The target is phosphoenolpyruvate--glycerone phosphotransferase.

Target sequence: MDTGDSTVGIVLVSHSRKLAEGLRDLVAQLGSAGGRVFCAGGTDDDGIGTSYDRVSEAVAAADAGAGVVVLPDIGSAVLTARMVLEDLDRADALVVDAPFVEGAVAAAVTAATGGALSAVAEAAREARGQPKFPS

Starting minibinder sequence: EDFLVRVYKNALRRAIRRDVKDEDDRDRLLRALENAKNLREVQIFKHKFIRYKPKEIKKLVKELEDIFN

Folding the sequences together gives this model.
Amino acid sequence: MDTGDSTVGIVLVSHSRKLAEGLRDLVAQLGSAGGRVFCAGGTDDDGIGTSYDRVSEAVAAADAGAGVVVLPDIGSAVLTARMVLEDLDRADALVVDAPFVEGAVAAAVTAATGGALSAVAEAAREARGQPKFPS
Amino acid sequence: EDFLVRVYKNALRRAIRRDVKDEDDRDRLLRALENAKNLREVQIFKHKFIRYKPKEIKKLVKELEDIFN
């Protein structure tokens, strides 16, 4: 349908399927409707790890023509996401170095207000500067 | 909540600067946005802003100013 085809897609890559899905659900509640958030977590048998195929499929699903921002949680999720995007070799699919939770929220809210790929990526990166301890 | 308020305000500032061409309308919307104090208020601002029709921008500006004095 046409309503989401200009919105930047967001892919959450995690070692844990449950963690990625939980974050997607949190982002949906906090960022209100409109964000395109997709998950790639765990192995094919729900073990801990990261599946190249799941990440590749999530990136393809997230791509509505406005580009894709990929947010990995740690370690091999970062490496796997980078490999998938290197193989894809598209300028409009980016792995962003951002805090997993805070970056996902920032990316989703920015995408939901119509932000372009660069704005969504920058919003996610800016979450690194947000303190967890309120002053 | 302070994090979420900042995230919403940043996203909405970008959107206002991108979409609102008239300088006075843009400045008024930006000031109203800065007066939003909490998550509920920025979400109300977002809801009204993303749903407005461009030809009704003056009505939107007045409405948001009235809410966020």

All structures and effects on binding described here come from computation, not from experiment.

The first mutant carries glutamate in place of Lys55, a binder loop residue with no stable target contact. The substitution is predicted to improve binding and enters the parent sequence, the best design so far, on which each new mutant is built and against which it is judged. Glu55 also stays clear of the target, and binder Phe3 loses its contact with target Ala127, so the contacts do not explain the gain.

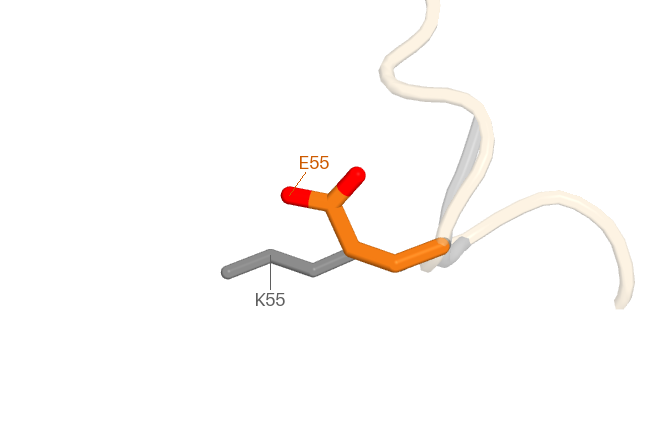
Glutamate (orange) in place of Lys55 (gray), with no target residue (blue in close-ups) near enough to draw. Throughout, dashed lines are the polar contacts of just the one model drawn; the text goes by what most predictions agree on, which may be fewer bonds.

In helix 1, lysine is tried in place of Arg14, which forms a salt bridge with target Glu126. Predicted affinity falls. Lys14 only grazes target Ala119 and Glu126, while binder Lys46 trades its contact with target Thr113 for a hydrogen bond to the Gly31 backbone. Positive charge alone seems insufficient, perhaps because the bridge needs arginine's longer reach and forked tip.

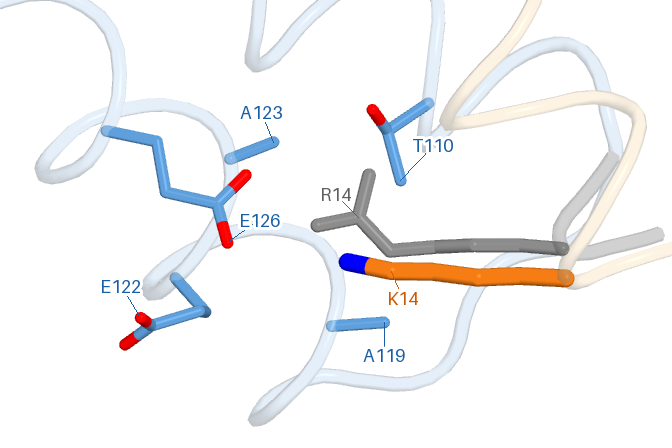
Lysine in place of Arg14, with target Ala119 and Glu126.

Arg18, also in binder helix 1, hydrogen-bonds to the backbone of target Thr113 and Gly114 and rests against Gly114. Leucine in place of Arg18 is expected to hurt binding severely. The mutant cannot be placed reliably on the target, possibly because leucine offers no hydrogen bonds to the exposed backbone at the end of the target helix.

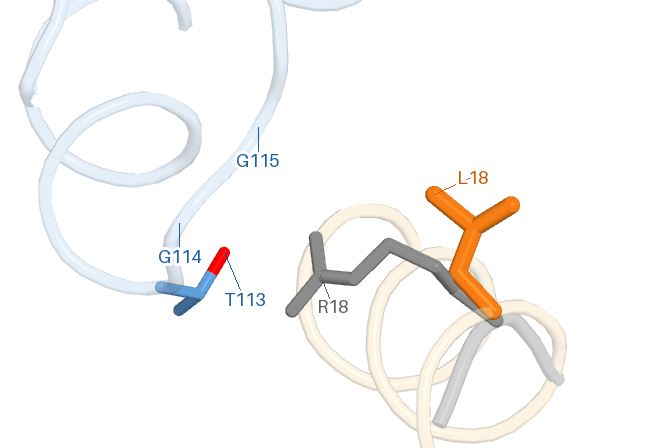
Leucine in place of Arg18, with target Thr113, Gly114 and Gly115.

Threonine in place of Leu12 alters a helix 1 residue that only brushes target Thr113. Predicted affinity drops sharply. Thr12 makes no lasting target contact, but so small a loss hardly explains the effect. The β-branched threonine may instead weaken the binder's helix or its internal packing.

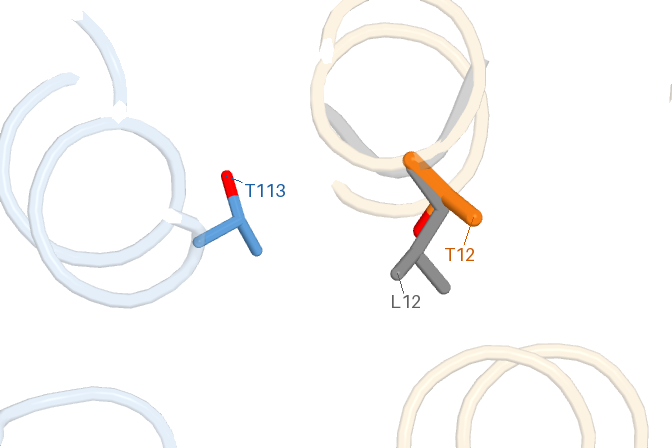
Threonine in place of Leu12, with target Thr113.

Glutamate in place of Arg14 reverses the charge of the residue paired with target Glu126. This is predicted to impair binding. Glu14 holds no contact with the target, and binder Phe3 and Lys46 lose their packing against target Val105 and Thr113, respectively. This parent sequence probably relies on the salt bridge to stay well seated.

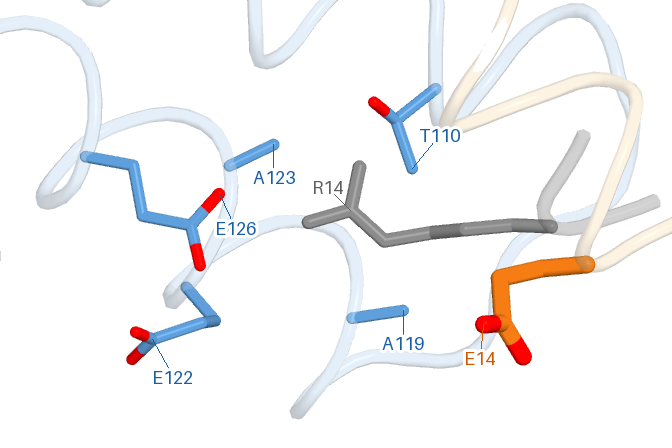
Glutamate in place of Arg14, with target Glu122 and Glu126.

Another mutant has phenylalanine in place of Arg14, again replacing the partner of target Glu126. A large fall in affinity is predicted. No reliable binding arrangement emerges; the rigid ring cannot form the salt bridge and may fit poorly beside the target's acidic side chains.

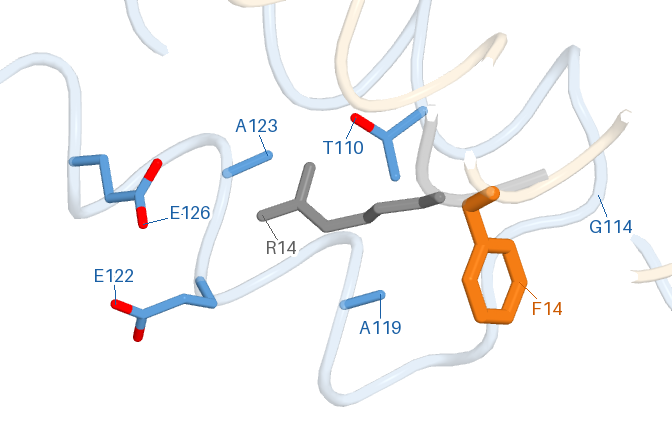
Phenylalanine in place of Arg14, with target Ala119, Glu122 and Glu126.

Binder Phe49, in helix 3, has no persistent target contact. Methionine in place of Phe49 is expected to hurt binding. Met49 does not engage the target either, and although binder Phe3 regains target Ala127, the contacts leave the loss unexplained. The aromatic ring may support the binder's fold.

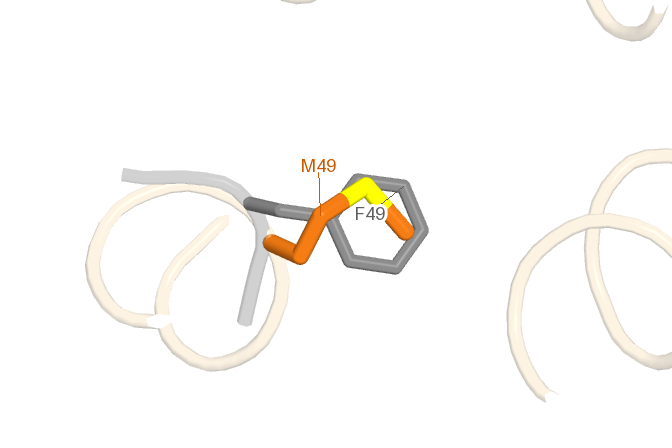
Methionine in place of Phe49, with no target residue near enough to draw.

Isoleucine in place of Val61 enlarges a helix 4 residue that lies outside the interface. Computed affinity falls. Ile61 also remains out of contact, so the cause is unclear, though the extra carbon could disturb packing within the binder.

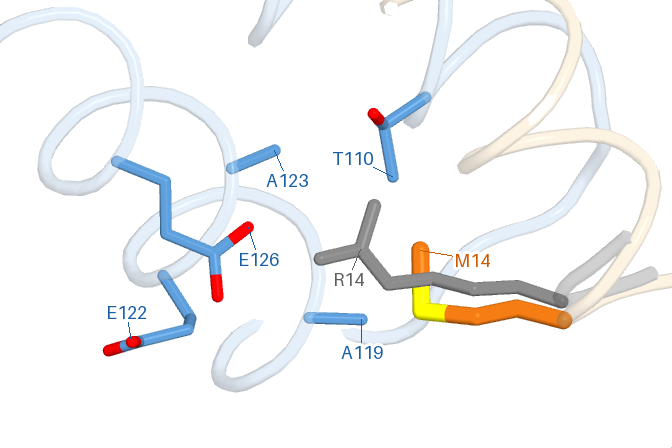
Isoleucine in place of Val61, with no target residue in range.

Methionine in place of Arg14 puts a flexible, uncharged side chain where arginine pairs with target Glu126. The substitution is predicted to impair binding. Met14 lies against target Ala119, but this small nonpolar contact apparently does not repay the lost salt bridge.

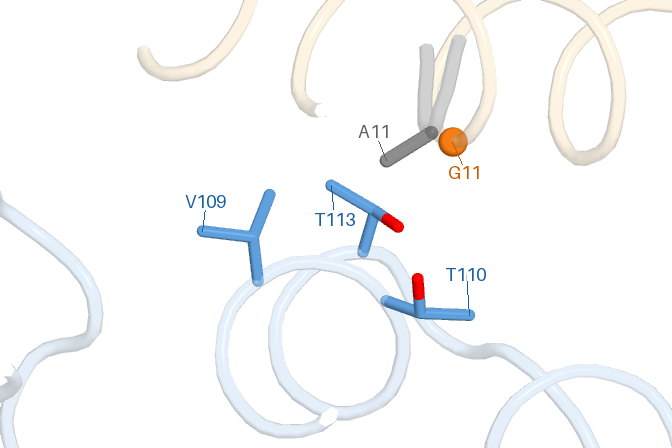
Methionine in place of Arg14, with target Ala119 and Glu126.

Binder Ala11, in helix 1, nestles against target Val109 and Thr110. With glycine in place of Ala11, predicted affinity falls steeply. The binder's position on the target becomes uncertain. Glycine removes the contacting methyl group and tends to loosen helices, and either effect could be responsible.

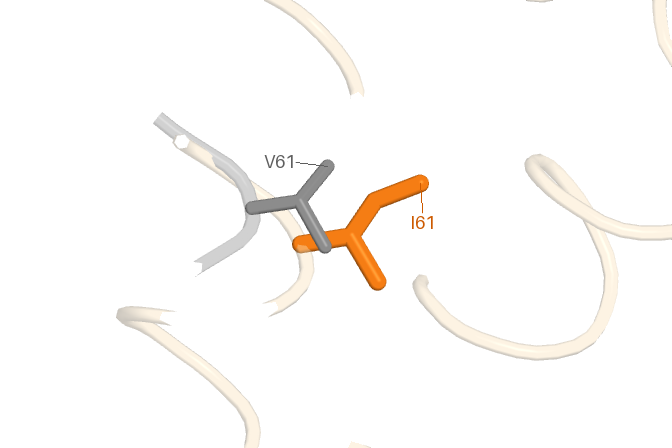
Glycine in place of Ala11, with target Val109, Thr110 and Thr113.

In helix 3, phenylalanine is tried in place of Lys46, which in the parent sequence hydrogen-bonds to target Ser32 and touches both Ser32 and Thr113. Predicted affinity rises greatly, and this mutant becomes the parent sequence. Phe46 sits against target Gly31, Val109, Ala112 and Thr113, while binder Phe3 loses contact with target Val105. The ring probably covers a largely nonpolar patch between a target loop and helix that suits a charged lysine less well.

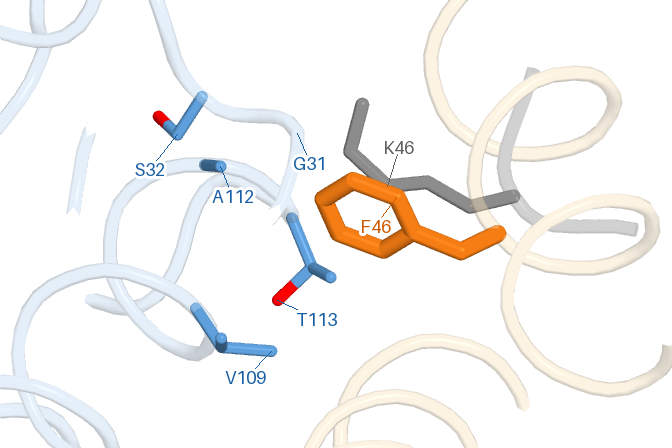
Phenylalanine in place of Lys46, with target Gly31, Ser32, Val109, Ala112 and Thr113.

Tyrosine in place of Phe46 adds a hydroxyl to the ring that touches target Gly31, Val109, Ala112 and Thr113. It is expected to hurt binding badly. Tyr46 hydrogen-bonds to the Gly31 backbone and keeps Val109 and Thr113, but no longer packs against Gly31 or Ala112. The hydroxyl likely shifts the ring out of a close fit, at a cost the new bond cannot offset.

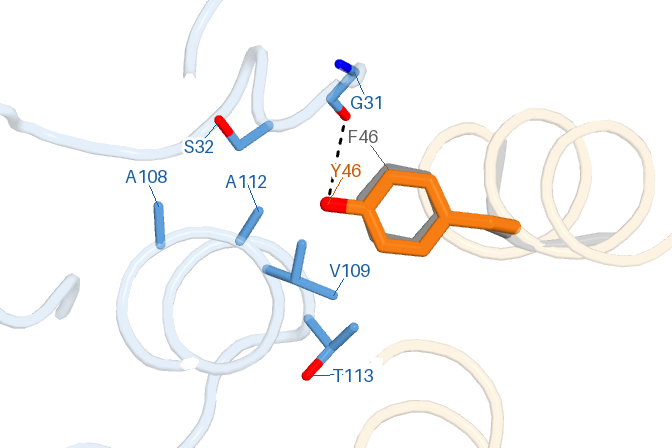
Tyrosine in place of Phe46, with target Gly31, Val109, Ala112 and Thr113.

Alanine in place of Tyr52 shortens a binder loop residue that has no stable target contact. The substitution is expected to help binding and is kept in the parent sequence. The Ala52 backbone hydrogen-bonds to that of target Asp2. Binder Asp19 and Phe49 now touch target Met1, and Asp19 also hydrogen-bonds to its backbone. Removing the bulky ring may let the target's N-terminus settle against the binder.

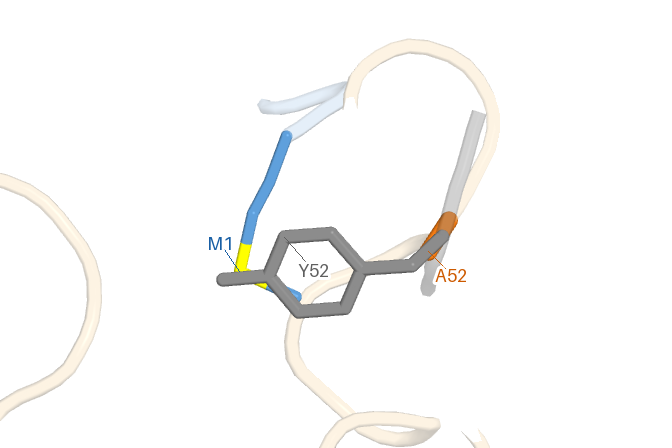
Alanine in place of Tyr52, with target Met1.

Binder His47, in helix 3, makes only glancing contact with target Gly31. Threonine in place of His47 leaves predicted affinity about the same and is not adopted. Thr47 does not consistently reach the target, suggesting that the original contact contributes little.

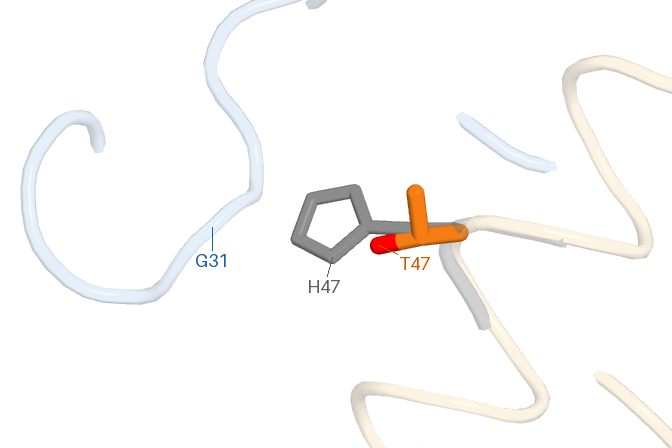
Threonine in place of His47, with target Gly31.

Tyrosine in place of Arg18 replaces the side chain that hydrogen-bonds to the backbone of target Thr113 and Gly114. Predicted binding is essentially unchanged, and the parent sequence stands. Tyr18 has no lasting target contact, and binder Asp19 loses its hydrogen bond to target Met1. However, binder Arg14 gains one to target Thr113, and binder Pro54 meets target Thr3. These contacts may compensate. Because both the substitution and the parent sequence differ from those of the leucine mutant, either could account for the milder result.

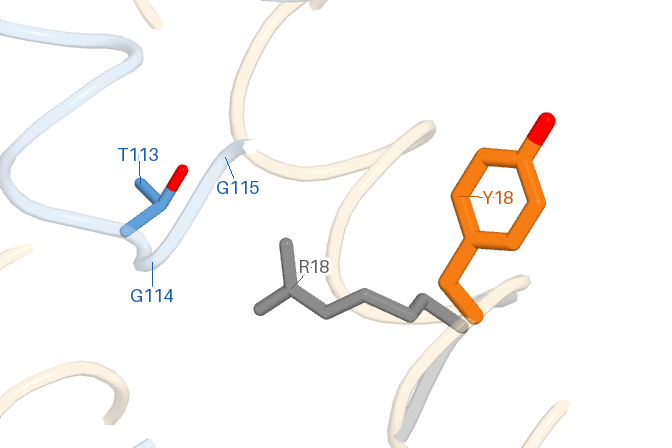
Tyrosine in place of Arg18, with target Thr113, Gly114 and Gly115.

Glutamate in place of Arg14 is tested again in the current parent sequence, where the arginine still pairs with target Glu126. Predicted affinity holds roughly steady, and arginine is retained. Glu14 merely skims target Ala119, binder Pro54 gains contact with target Thr3, and binder Val7 loses target Val105. Since the same substitution is predicted to impair binding in the earlier parent sequence, the interface with Phe46 and Ala52 probably depends less on the salt bridge.

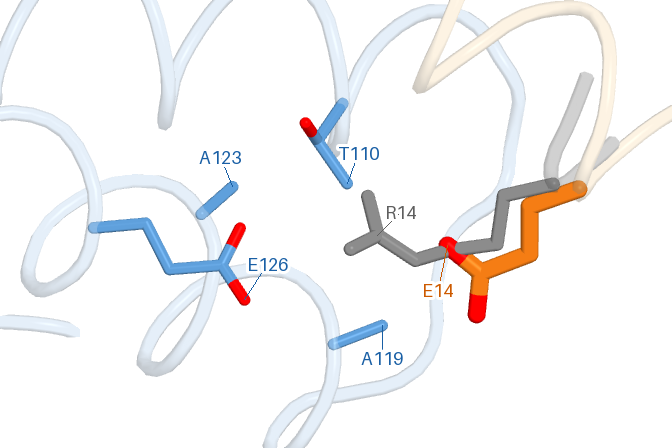
Glutamate in place of Arg14, with target Ala119 and Glu126.

The best design overall combines glutamate in place of Lys55, phenylalanine in place of Lys46 and alanine in place of Tyr52. It is predicted to bind far better than the starting minibinder, and its interface is modelled with confidence.

Final sequence: EDFLVRVYKNALRRAIRRDVKDEDDRDRLLRALENAKNLREVQIFFHKFIRAKPEEIKKLVKELEDIFN

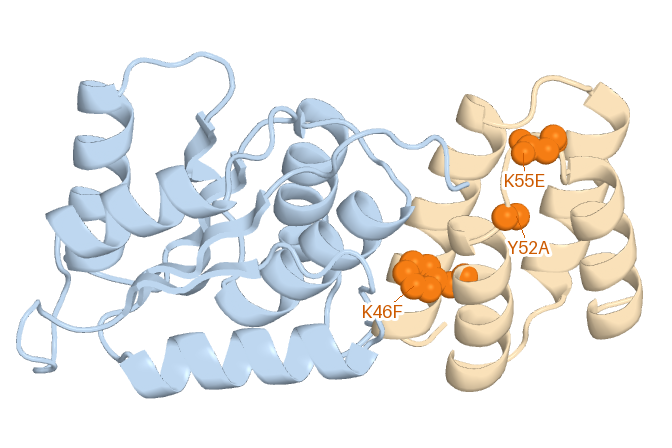
The final complex, with the target in pale blue, the binder in pale orange and the side chains that differ from the start as orange spheres.

For this target, the predictions favor a binder helix with a nonpolar face directed at the target helix spanning Glu102 to Thr113. Binder Phe3 meets target Glu102 and Gln130, Val7 covers target Val105, Ala106 and Val109, and the small Ala11 fits against target Val109 and Thr110. Binder Leu4 and Tyr8 engage target Leu30, and Arg6 hydrogen-bonds to target Gln130. Of these binder positions, only Ala11 is tested by substitution. The largest predicted gain comes from phenylalanine at binder position 46, which in the final design lies against target Gly31, Ala112 and Thr113. Alanine at position 52 is also favored, apparently making room for the target's N-terminus, as is glutamate at 55, for reasons the contacts do not reveal.

At the polar edge, arginine is the safest choice at binder positions 14 and 18, facing target Glu126 and the Thr113–Gly114 backbone, although the final design is predicted to tolerate either Glu14 or Tyr18. In the earlier parent sequence, the predictions disfavor all four replacements of Arg14, especially phenylalanine, and strongly disfavor leucine at 18. They also argue against glycine at 11, a ring hydroxyl at 46, and treating binder Leu12, Phe49 or Val61 as free to change merely because they make little contact with the target.